# Substitutions in a minibinder against a YigZ family protein

The target is a YigZ family protein from Gammaproteobacteria.

Target sequence: MGYQSAIAPAQAEIVIKKSRFIALAQPIQSRAEGMNWLQQVQQQYPDARHHCWAYLLGNPHCASSAGMGDDGEPSGTAGKPILNVLQHKSVGDVMIIVVRYFGGIKLGAGGLTRAYSQAAQAVMEVLPIAENVPMVALKIHCGFSQEQQIRHLLAQYDGQLQQVDYQQQVQLSVVLPKACESLFCEQLQPMQCGVKQQSELAD

Starting minibinder: MAEPISQSKLAREAAEYLEEFGLDGAPFEVDGQTFAFVKEESEDAITLNIYRIRGGRATPIQRTRIKRRRR

Here is the predicted structure of the unmutated complex.
């Protein structure tokens, strides 16, 4: 199964009790890239006292890297609400920075938590997101009587038929999600079809 | 062996290419490797079927779906 990722930057601003929260979201490939971007945002908004942030790297659902920072807000009131939004939206390879300008009215810890969450949600609503699925190509050799069963099975695994060649056997060139390859091939085992992975290295 | 391109980097580069040129089927490079995509459009999304191009061959490697923005 693939994961969702950010494909372009986005920005949103909300105002709560006269405080401005400017939420910025950007694709990143590493913590180092994210921290460099944080420095740039701090230079862009040098008069703001808080540049709070969170990021997720890789697949949000397994073995992913995460980080967060409160940048002078009370512990747990900024970075964690932002990170929680990223995790809930299930988007990886992204960083959110929320820049805050105090508006003269204190929000309290609960109010800050909600405000940072709302700012992160606002930018996620406009963030361009892509769903990514790694794919593999297979070549399948089968008997003529087996073709329709294999086509049906392929559809069950969200695969597509690319090409069919008919000679002494049927040769199917197919593409399917990489995560499904093992299960798909296991279901082909009882049919005793020839199966070969089509890659530039295994060609 | 060339290092694998991350899913998100490939998606971003393909999406940027489409945004800039409005075309599919033409090769583009990411980290010294050559790729191409075939676009499928629907009311709700654009799907990029991404291929690695090597030695005159196109190998499917990734499907990237981008939801259409409401505004």
């Amino acid at each position: 199964m693939g994961y969702q990722s950010a494909i372009a930057p986005a920005q949103a601003e909300i105002v709560i009790k006269k405080s401005r929260f400017i939420a910025l979201a950007q694709p990143i490939q590493s913590r180092a890239e994210g921290m460099n971007w944080l420095q740039q945002v701090q230079q862009q908004y040098p008069d703001a006292r808080h540049h709070c942030w969170a990021y997720l790297l890789g697949n949000p659902h397994c073995a992913s890297s995460a980080g967060m920072g409160d940048d002078g807000e009370p512990s747990g009131t900024a970075g964690k609400p932002i990170l929680n939004v990223l995790q809930h939206k299930s988007v990886g390879d992204v960083m959110i920075i929320v820049v805050r300008y105090f508006g003269g009215i204190k929000l309290g810890a609960g109010g800050l938590t909600r405000a940072y969450s709302q700012a992160a949600q606002a930018v996620m609503e406009v963030l361009p997101i892509a769903e990514n699925v790694p794919m593999v190509a297979l070549k399948i050799h089968c008997g003529f009587s087996q073709e329709q069963q294999i086509r049906h099975l392929l559809a069950q695994y969200d695969g597509q038929l690319q090409q069919v060649d008919y000679q002494q056997q049927v040769q199917l060139s197919v593409v399917l999600p990489k995560a499904c390859e093992s299960l798909f091939c296991e279901q082909l085992q009882p049919m005793q079809c020839g199966v070969k992975q089509q890659s530039e290295l295994a060609d | 062996m060339a290092e694998p391109i991350s899913q998100s980097k490939l998606a971003r580069e393909a999406a940027e290419y489409l945004e800039e040129f409005g075309l599919d089927g033409a090769p583009f490079e990411v980290d010294g490797q050559t790729f191409a995509f075939v676009k499928e459009e629907s009311e709700d999304a654009i799907t990029l079927n991404i291929y690695r191009i090597r030695g005159g061959r196109a190998t499917p490697i990734q499907r990237t779906r981008i939801k259409r923005r409401r505004r």

All structures and binding outcomes here are predicted by computation, not measured.

## R65G and R69H

The binder's Arg65, in strand 4, hydrogen-bonds backbone to backbone with target Glu131, while its loop residue Arg69 only grazes target Pro128. The predicted effect of R65G with R69H is much weaker binding than the starting design.

No reliable bound arrangement emerges. Glycine can form the same backbone bond, but its flexibility may loosen the strand, and R69H could also contribute.

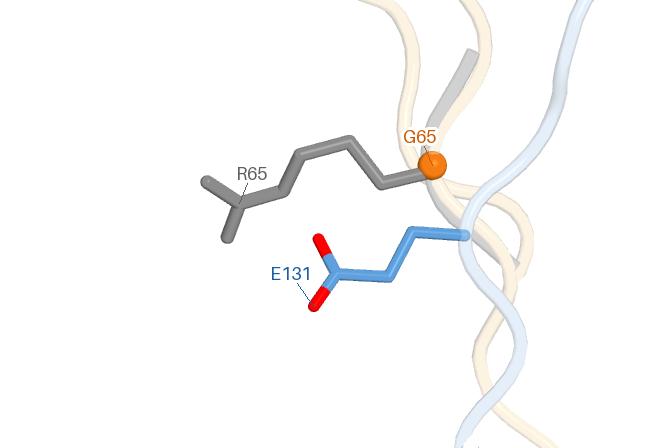
R65G near target Glu131, overlaid on the earlier pose, with the old side chain gray, the new one orange and target residues blue. Only one of the repeated predictions is pictured each time, with dashes for its possible hydrogen bonds; the text counts only contacts that most of the models share.

## R63H

Binder Arg63, also in strand 4, pairs its backbone with target Val133, lies against Met135 and forms a salt bridge with Asp158. With R63H, the binder is a far weaker predicted hit.

The model cannot place it confidently. Histidine is shorter and mostly uncharged, so it probably cannot both cover the methionine and reach the aspartate.

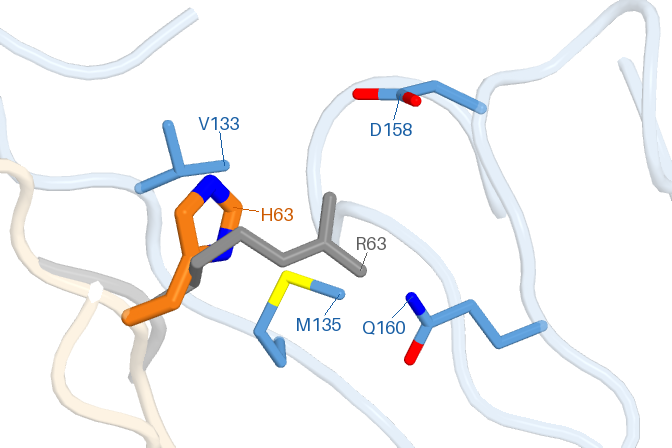
R63H overlaid on the earlier pose, with target Val133, Met135, Asp158 and Gln160.

## I61R and Q62I

On the same strand, binder Ile61 bonds through its backbone to target Met135, and binder Gln62 hydrogen-bonds to target Asn132. Together, I61R and Q62I make no real difference to predicted binding, so the starting design stays the running best.

Arg61 keeps the backbone bond, and Ile62 rests against the asparagine instead of bonding to it. Binder Tyr51 gains a hydrogen bond to target Gln162, binder Arg63 gains one to the backbone of target Asp158, and binder Pro60 meets target Val136. Both positions seem tolerant, although gains and losses may be cancelling.

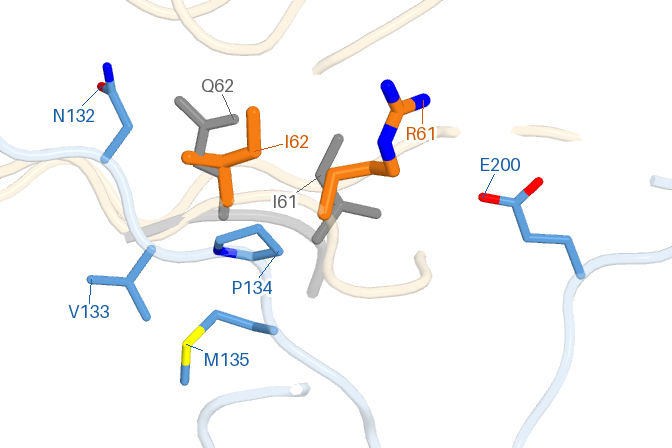
Q62I and I61R with target Asn132, Val133, Pro134, Met135 and Glu200.

## P60V

Binder Pro60, in strand 4, sits against target Ala137 and Val175. In the prediction, P60V appears to compromise binding severely.

The complex no longer settles into a trustworthy pose. Valine is also small and nonpolar, so the ring's shape or its restraint on the backbone probably matters more than greasiness.

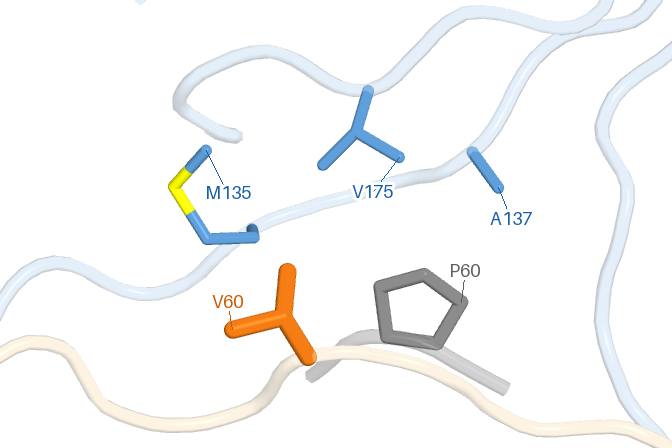
P60V overlaid on the earlier pose, with target Met135, Ala137 and Val175.

## F37Y

Binder Phe37, in strand 2, has no consistent contact with the target. The F37Y variant gains predicted affinity and becomes the running best.

Tyr37 makes no lasting contact either, so the contacts do not explain the gain. The added hydroxyl might act through the binder's own fold.

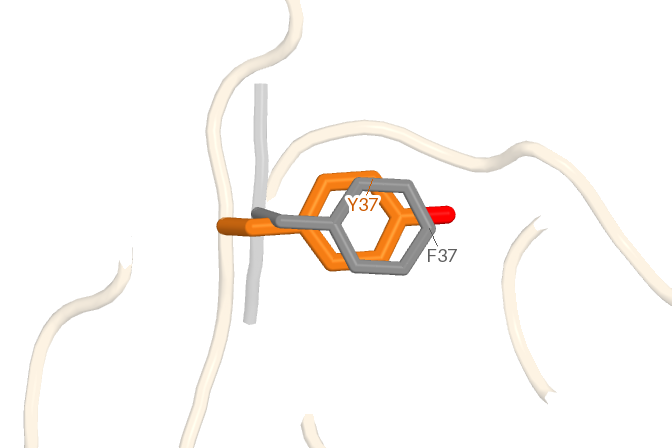
F37Y, with no target residue close enough to draw.

## K67R

In the running best, Lys67 of strand 4 forms a salt bridge with target Glu131. The binder carrying K67R is predicted to underperform by a wide margin.

Its placement becomes uncertain even though the charge is conserved. Arginine's broad, flat tip may fit poorly where lysine's compact amine does.

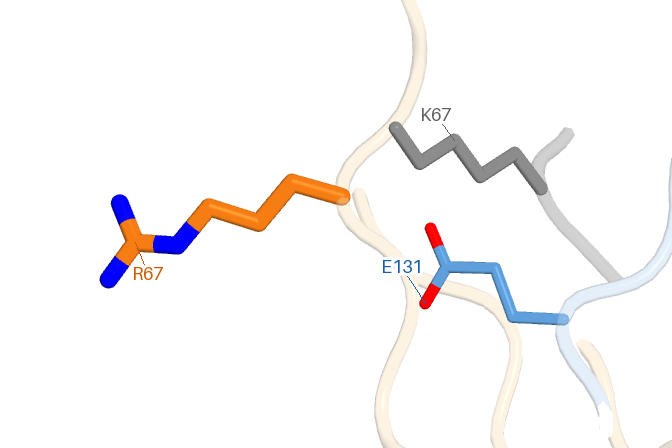
K67R overlaid on the earlier pose, beside target Glu131.

## R12D

Binder Arg12, in helix 1, lies across target Ile7 and Pro27. The likely effect of R12D is much weaker predicted binding.

No dependable complex is modelled. Arginine's long carbon stem can cover nonpolar residues, whereas aspartate probably falls short and brings a negative charge near target Glu33.

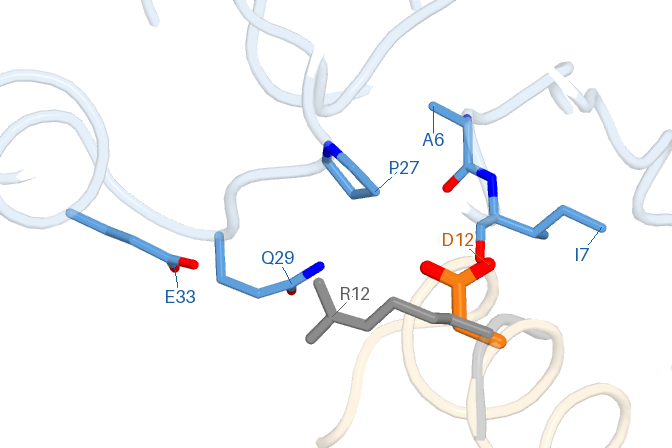
R12D overlaid on the earlier pose, with target Ala6, Ile7, Pro27, Gln29 and Glu33.

## Q7D and S8V

In helix 1, binder Gln7 hydrogen-bonds to the backbone of target Met1 and Tyr3 and nestles against Tyr3, Asn132 and Pro134. Binder Ser8 hydrogen-bonds to target Gln29 and Asp93. Q7D with S8V gives a far weaker predicted hit than the running best.

Asp7 touches only the asparagine, and Val8 leans on the aspartate with no hydroxyl to offer. Binder Gln62 loses its bond to target Asn132, although binder Arg63 gains one to target Gln160 and binder Ile66 meets target Ala130. The lost hydrogen bonds are the likely cause, but the blame cannot be divided between the substitutions.

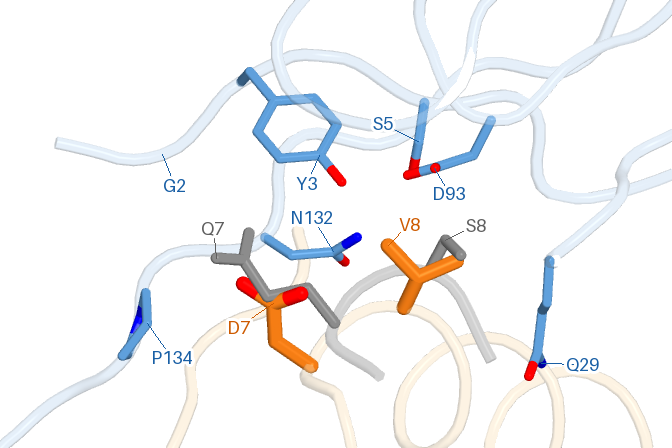
S8V and Q7D with target Gly2, Tyr3, Ser5, Gln29, Asp93, Asn132 and Pro134.

## R57L and P60E

Binder Arg57, in strand 4, only brushes target Ala202, while binder Pro60 rests on target Ala137 and Val175. R57L and P60E together make the binder bind much worse in the model.

Leu57 has no stable contact. Glu60 touches target Met135 and Val175 and hydrogen-bonds to Gln162, but leaves Ala137, and binder Gln62 again loses its bond to target Asn132. As with P60V, removing the proline may be the problem, though R57L is not tested alone.

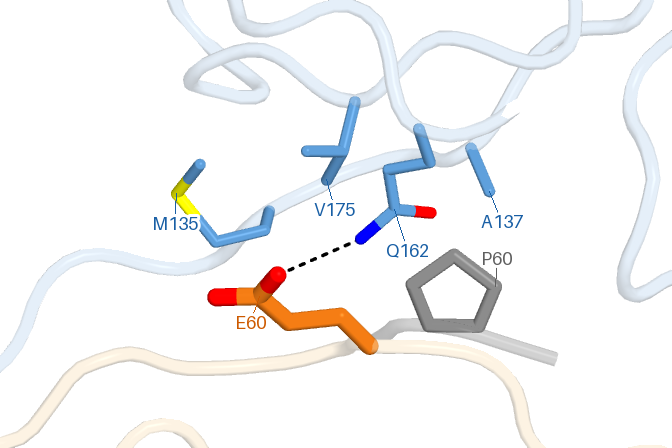
P60E with target Met135, Ala137, Gln162 and Val175.

## Q7S and N49R

Binder Gln7 links the target's N-terminus to its Asn132 and Pro134, while binder Asn49, in strand 3, has marginal contact with target Gln160. Q7S with N49R appears to cut predicted binding sharply.

The binder finds no convincing position. Serine is probably too short to span glutamine's partners, although the bulkier Arg49 may also interfere.

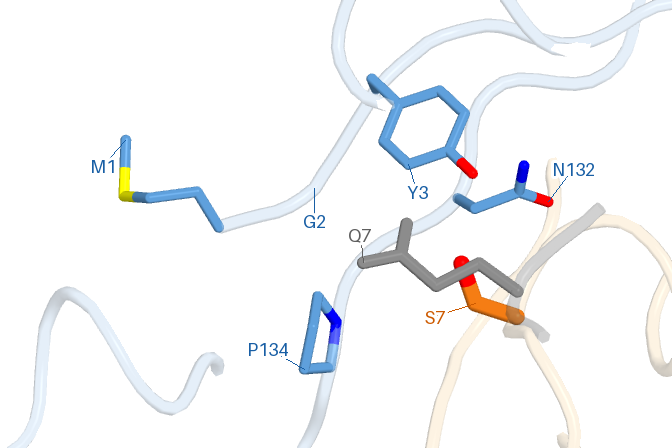
Q7S overlaid on the earlier pose, with target Met1, Gly2, Tyr3, Asn132 and Pro134.

## Q7Y

This variant changes only binder Gln7, whose partners include the backbone of target Met1 and Tyr3. The Q7Y variant loses much of its predicted affinity.

Its pose is unreliable, and here position 7 alone is responsible. A rigid aromatic ring probably cannot reproduce the hydrogen bonds of a slender amide.

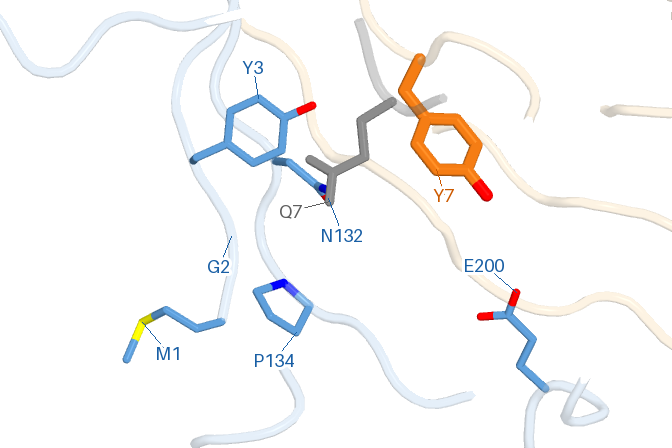
Q7Y with target Met1, Gly2, Tyr3, Asn132, Pro134 and Glu200.

## S8P and R69F

Binder Ser8 hydrogen-bonds to target Gln29 and Asp93, and in the running best, binder Arg69 bonds to the backbone of target Glu125 and Leu127. Carrying S8P and R69F, the binder is predicted to underperform the running best.

Pro8 still touches target Asp93 and Phe69 finds target Ile7, but neither keeps the old hydrogen bonds. Binder Gln7 also loses its bond to target Met1 and its packing against Tyr3 and Asn132. Binder Arg12 gains a salt bridge to target Glu33, and binder Lys67 pairs backbones with target Ile129, apparently without making up for the losses.

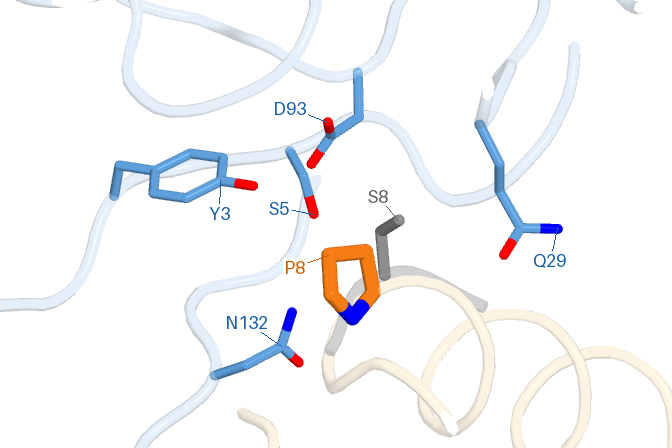
S8P with target Tyr3, Ser5, Gln29, Asp93 and Asn132.

## Q7R and R54E

Binder Gln7 sits among target Met1, Tyr3, Asn132 and Pro134, whereas binder Arg54, in strand 3, has no regular partner on the target. The expected effect of Q7R with R54E is weaker binding.

Arg7 keeps only the proline contact, Glu54 stays unengaged, and binder Gln62 loses its bond to target Asn132. Every replacement at position 7 accompanies a loss, which suggests a need for glutamine's particular length and amide. The charge reversal at 54 may matter too.

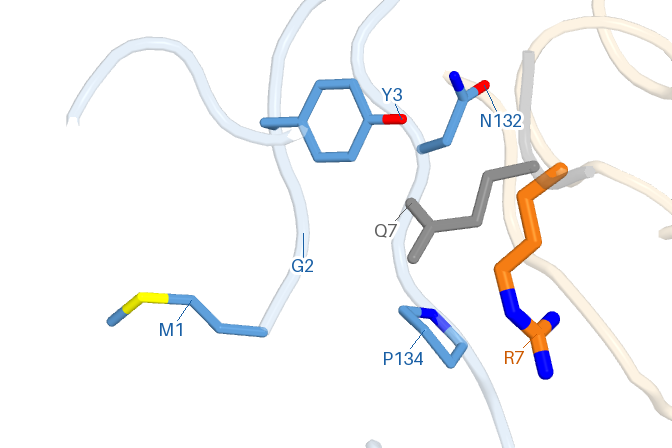
Q7R with target Met1, Gly2, Tyr3, Asn132 and Pro134.

## K9L and I61V

Binder Lys9, in helix 1, rests against target Gln29, and binder Ile61 pairs its backbone with target Met135. With K9L and I61V, the binder is a stronger predicted hit. It becomes the running best, retaining F37Y.

Leu9 only skims the glutamine, Val61 keeps the backbone bond, and binder Ile66 regains contact with target Ala130. Leucine suits helices and valine suits strands, so the pair may help the binder seat itself. The contacts say little more, and neither substitution can be credited alone.

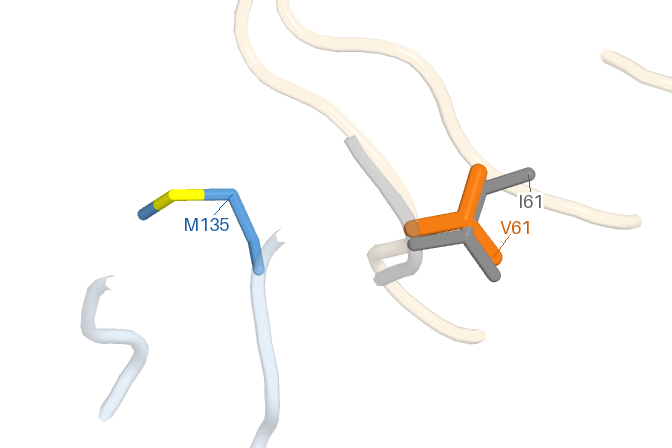
I61V beside target Met135.

## M1S and R54V

Neither binder Met1, in the N-terminal loop, nor binder Arg54 holds a persistent contact with the target. M1S with R54V nevertheless makes predicted binding far worse.

No credible pose results, and the contacts offer no explanation. Both variants that replace Arg54 fare poorly, hinting at an indirect role, but each carries another substitution.

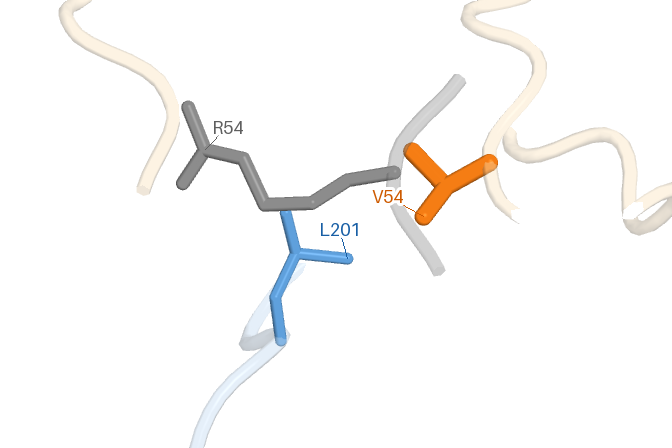
R54V overlaid on the earlier pose, near target Leu201.

## R65K

Binder Arg65 meets target Glu131 through a hydrogen bond between their backbones. R65K appears neutral for predicted binding and is not carried forward.

Lys65 keeps that bond. Set beside the glycine variant, this suggests that a long, basic side chain serves here without having to be arginine.

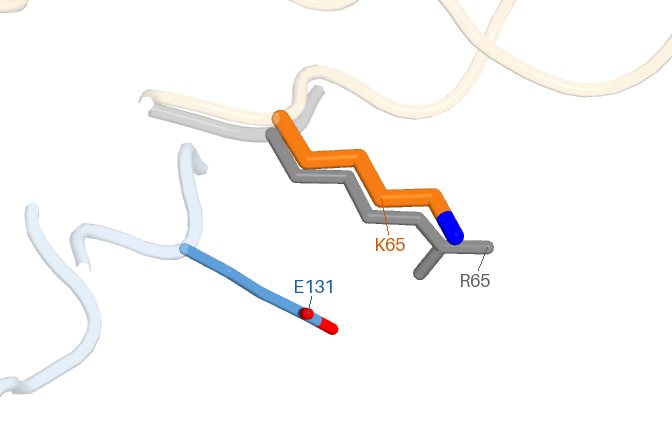
R65K beside target Glu131.

## I66L

Binder Ile66, in strand 4, fits against target Ile7 and Ala130. The I66L variant suffers a large loss of predicted affinity.

Leu66 keeps the alanine but loses the isoleucine, while binder Lys67 picks up a hydrogen bond to target Gln4 and packs against Glu131. The two side chains are isomers, so shape is the likely issue: isoleucine branches closer to the backbone, which favors a strand and may fill this site better.

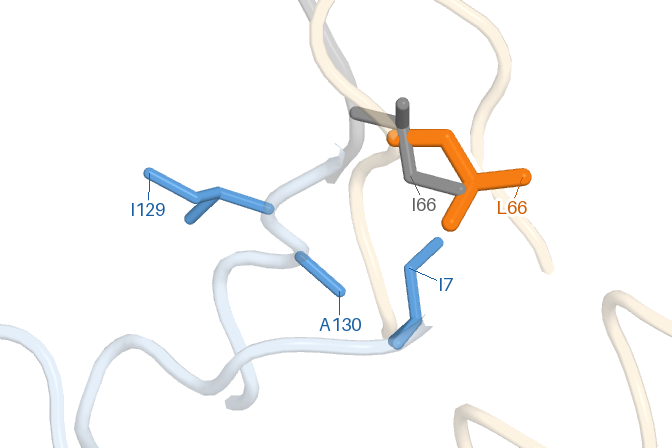
I66L with target Ile7, Ile129 and Ala130.

## The resulting design

The best design overall carries F37Y, K9L and I61V. It is predicted to bind far better than the starting design, with a confidently modelled interface.

Final sequence: MAEPISQSLLAREAAEYLEEFGLDGAPFEVDGQTFAYVKEESEDAITLNIYRIRGGRATPVQRTRIKRRRR

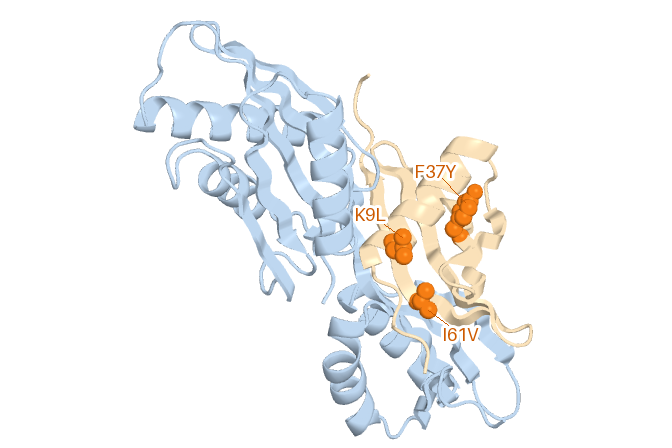
The final complex, with the target pale blue, the binder pale orange and side chains that differ from the start as orange spheres.

## What this target wants

The predictions favor a binder strand laid along the target's strand, with the backbones of binder positions 61, 63 and 65 bonded to target Met135, Val133 and Glu131. Binder Gln62 and Thr64 add hydrogen bonds to target Asn132. Positions 61, 62 and 65 allow some side-chain variation, but others are particular. The models prefer proline at 60 against target Ala137 and Val175, arginine at 63 over target Met135, isoleucine at 66 against target Ile7 and Ala130, and lysine at 67 near target Glu131.

Helix 1 supplies the other anchor. The predictions favor glutamine at 7 for the target's N-terminal backbone and the long arginine at 12 across target Ile7 and Pro27. Serine at 6 hydrogen-bonds to target Gln29, and serine at 8 reaches both Gln29 and Asp93, though 6 is never varied and 8 is changed only in pairs.

The models argue against shortening or enlarging residue 7, making residue 12 acidic, or trusting conservative swaps such as I66L and K67R. New contacts elsewhere are no guarantee of compensation. The predicted gains come from variants that leave these anchors intact and change side chains making little direct contact, although the losses in the variants involving Arg54 suggest that such positions are not automatically safe.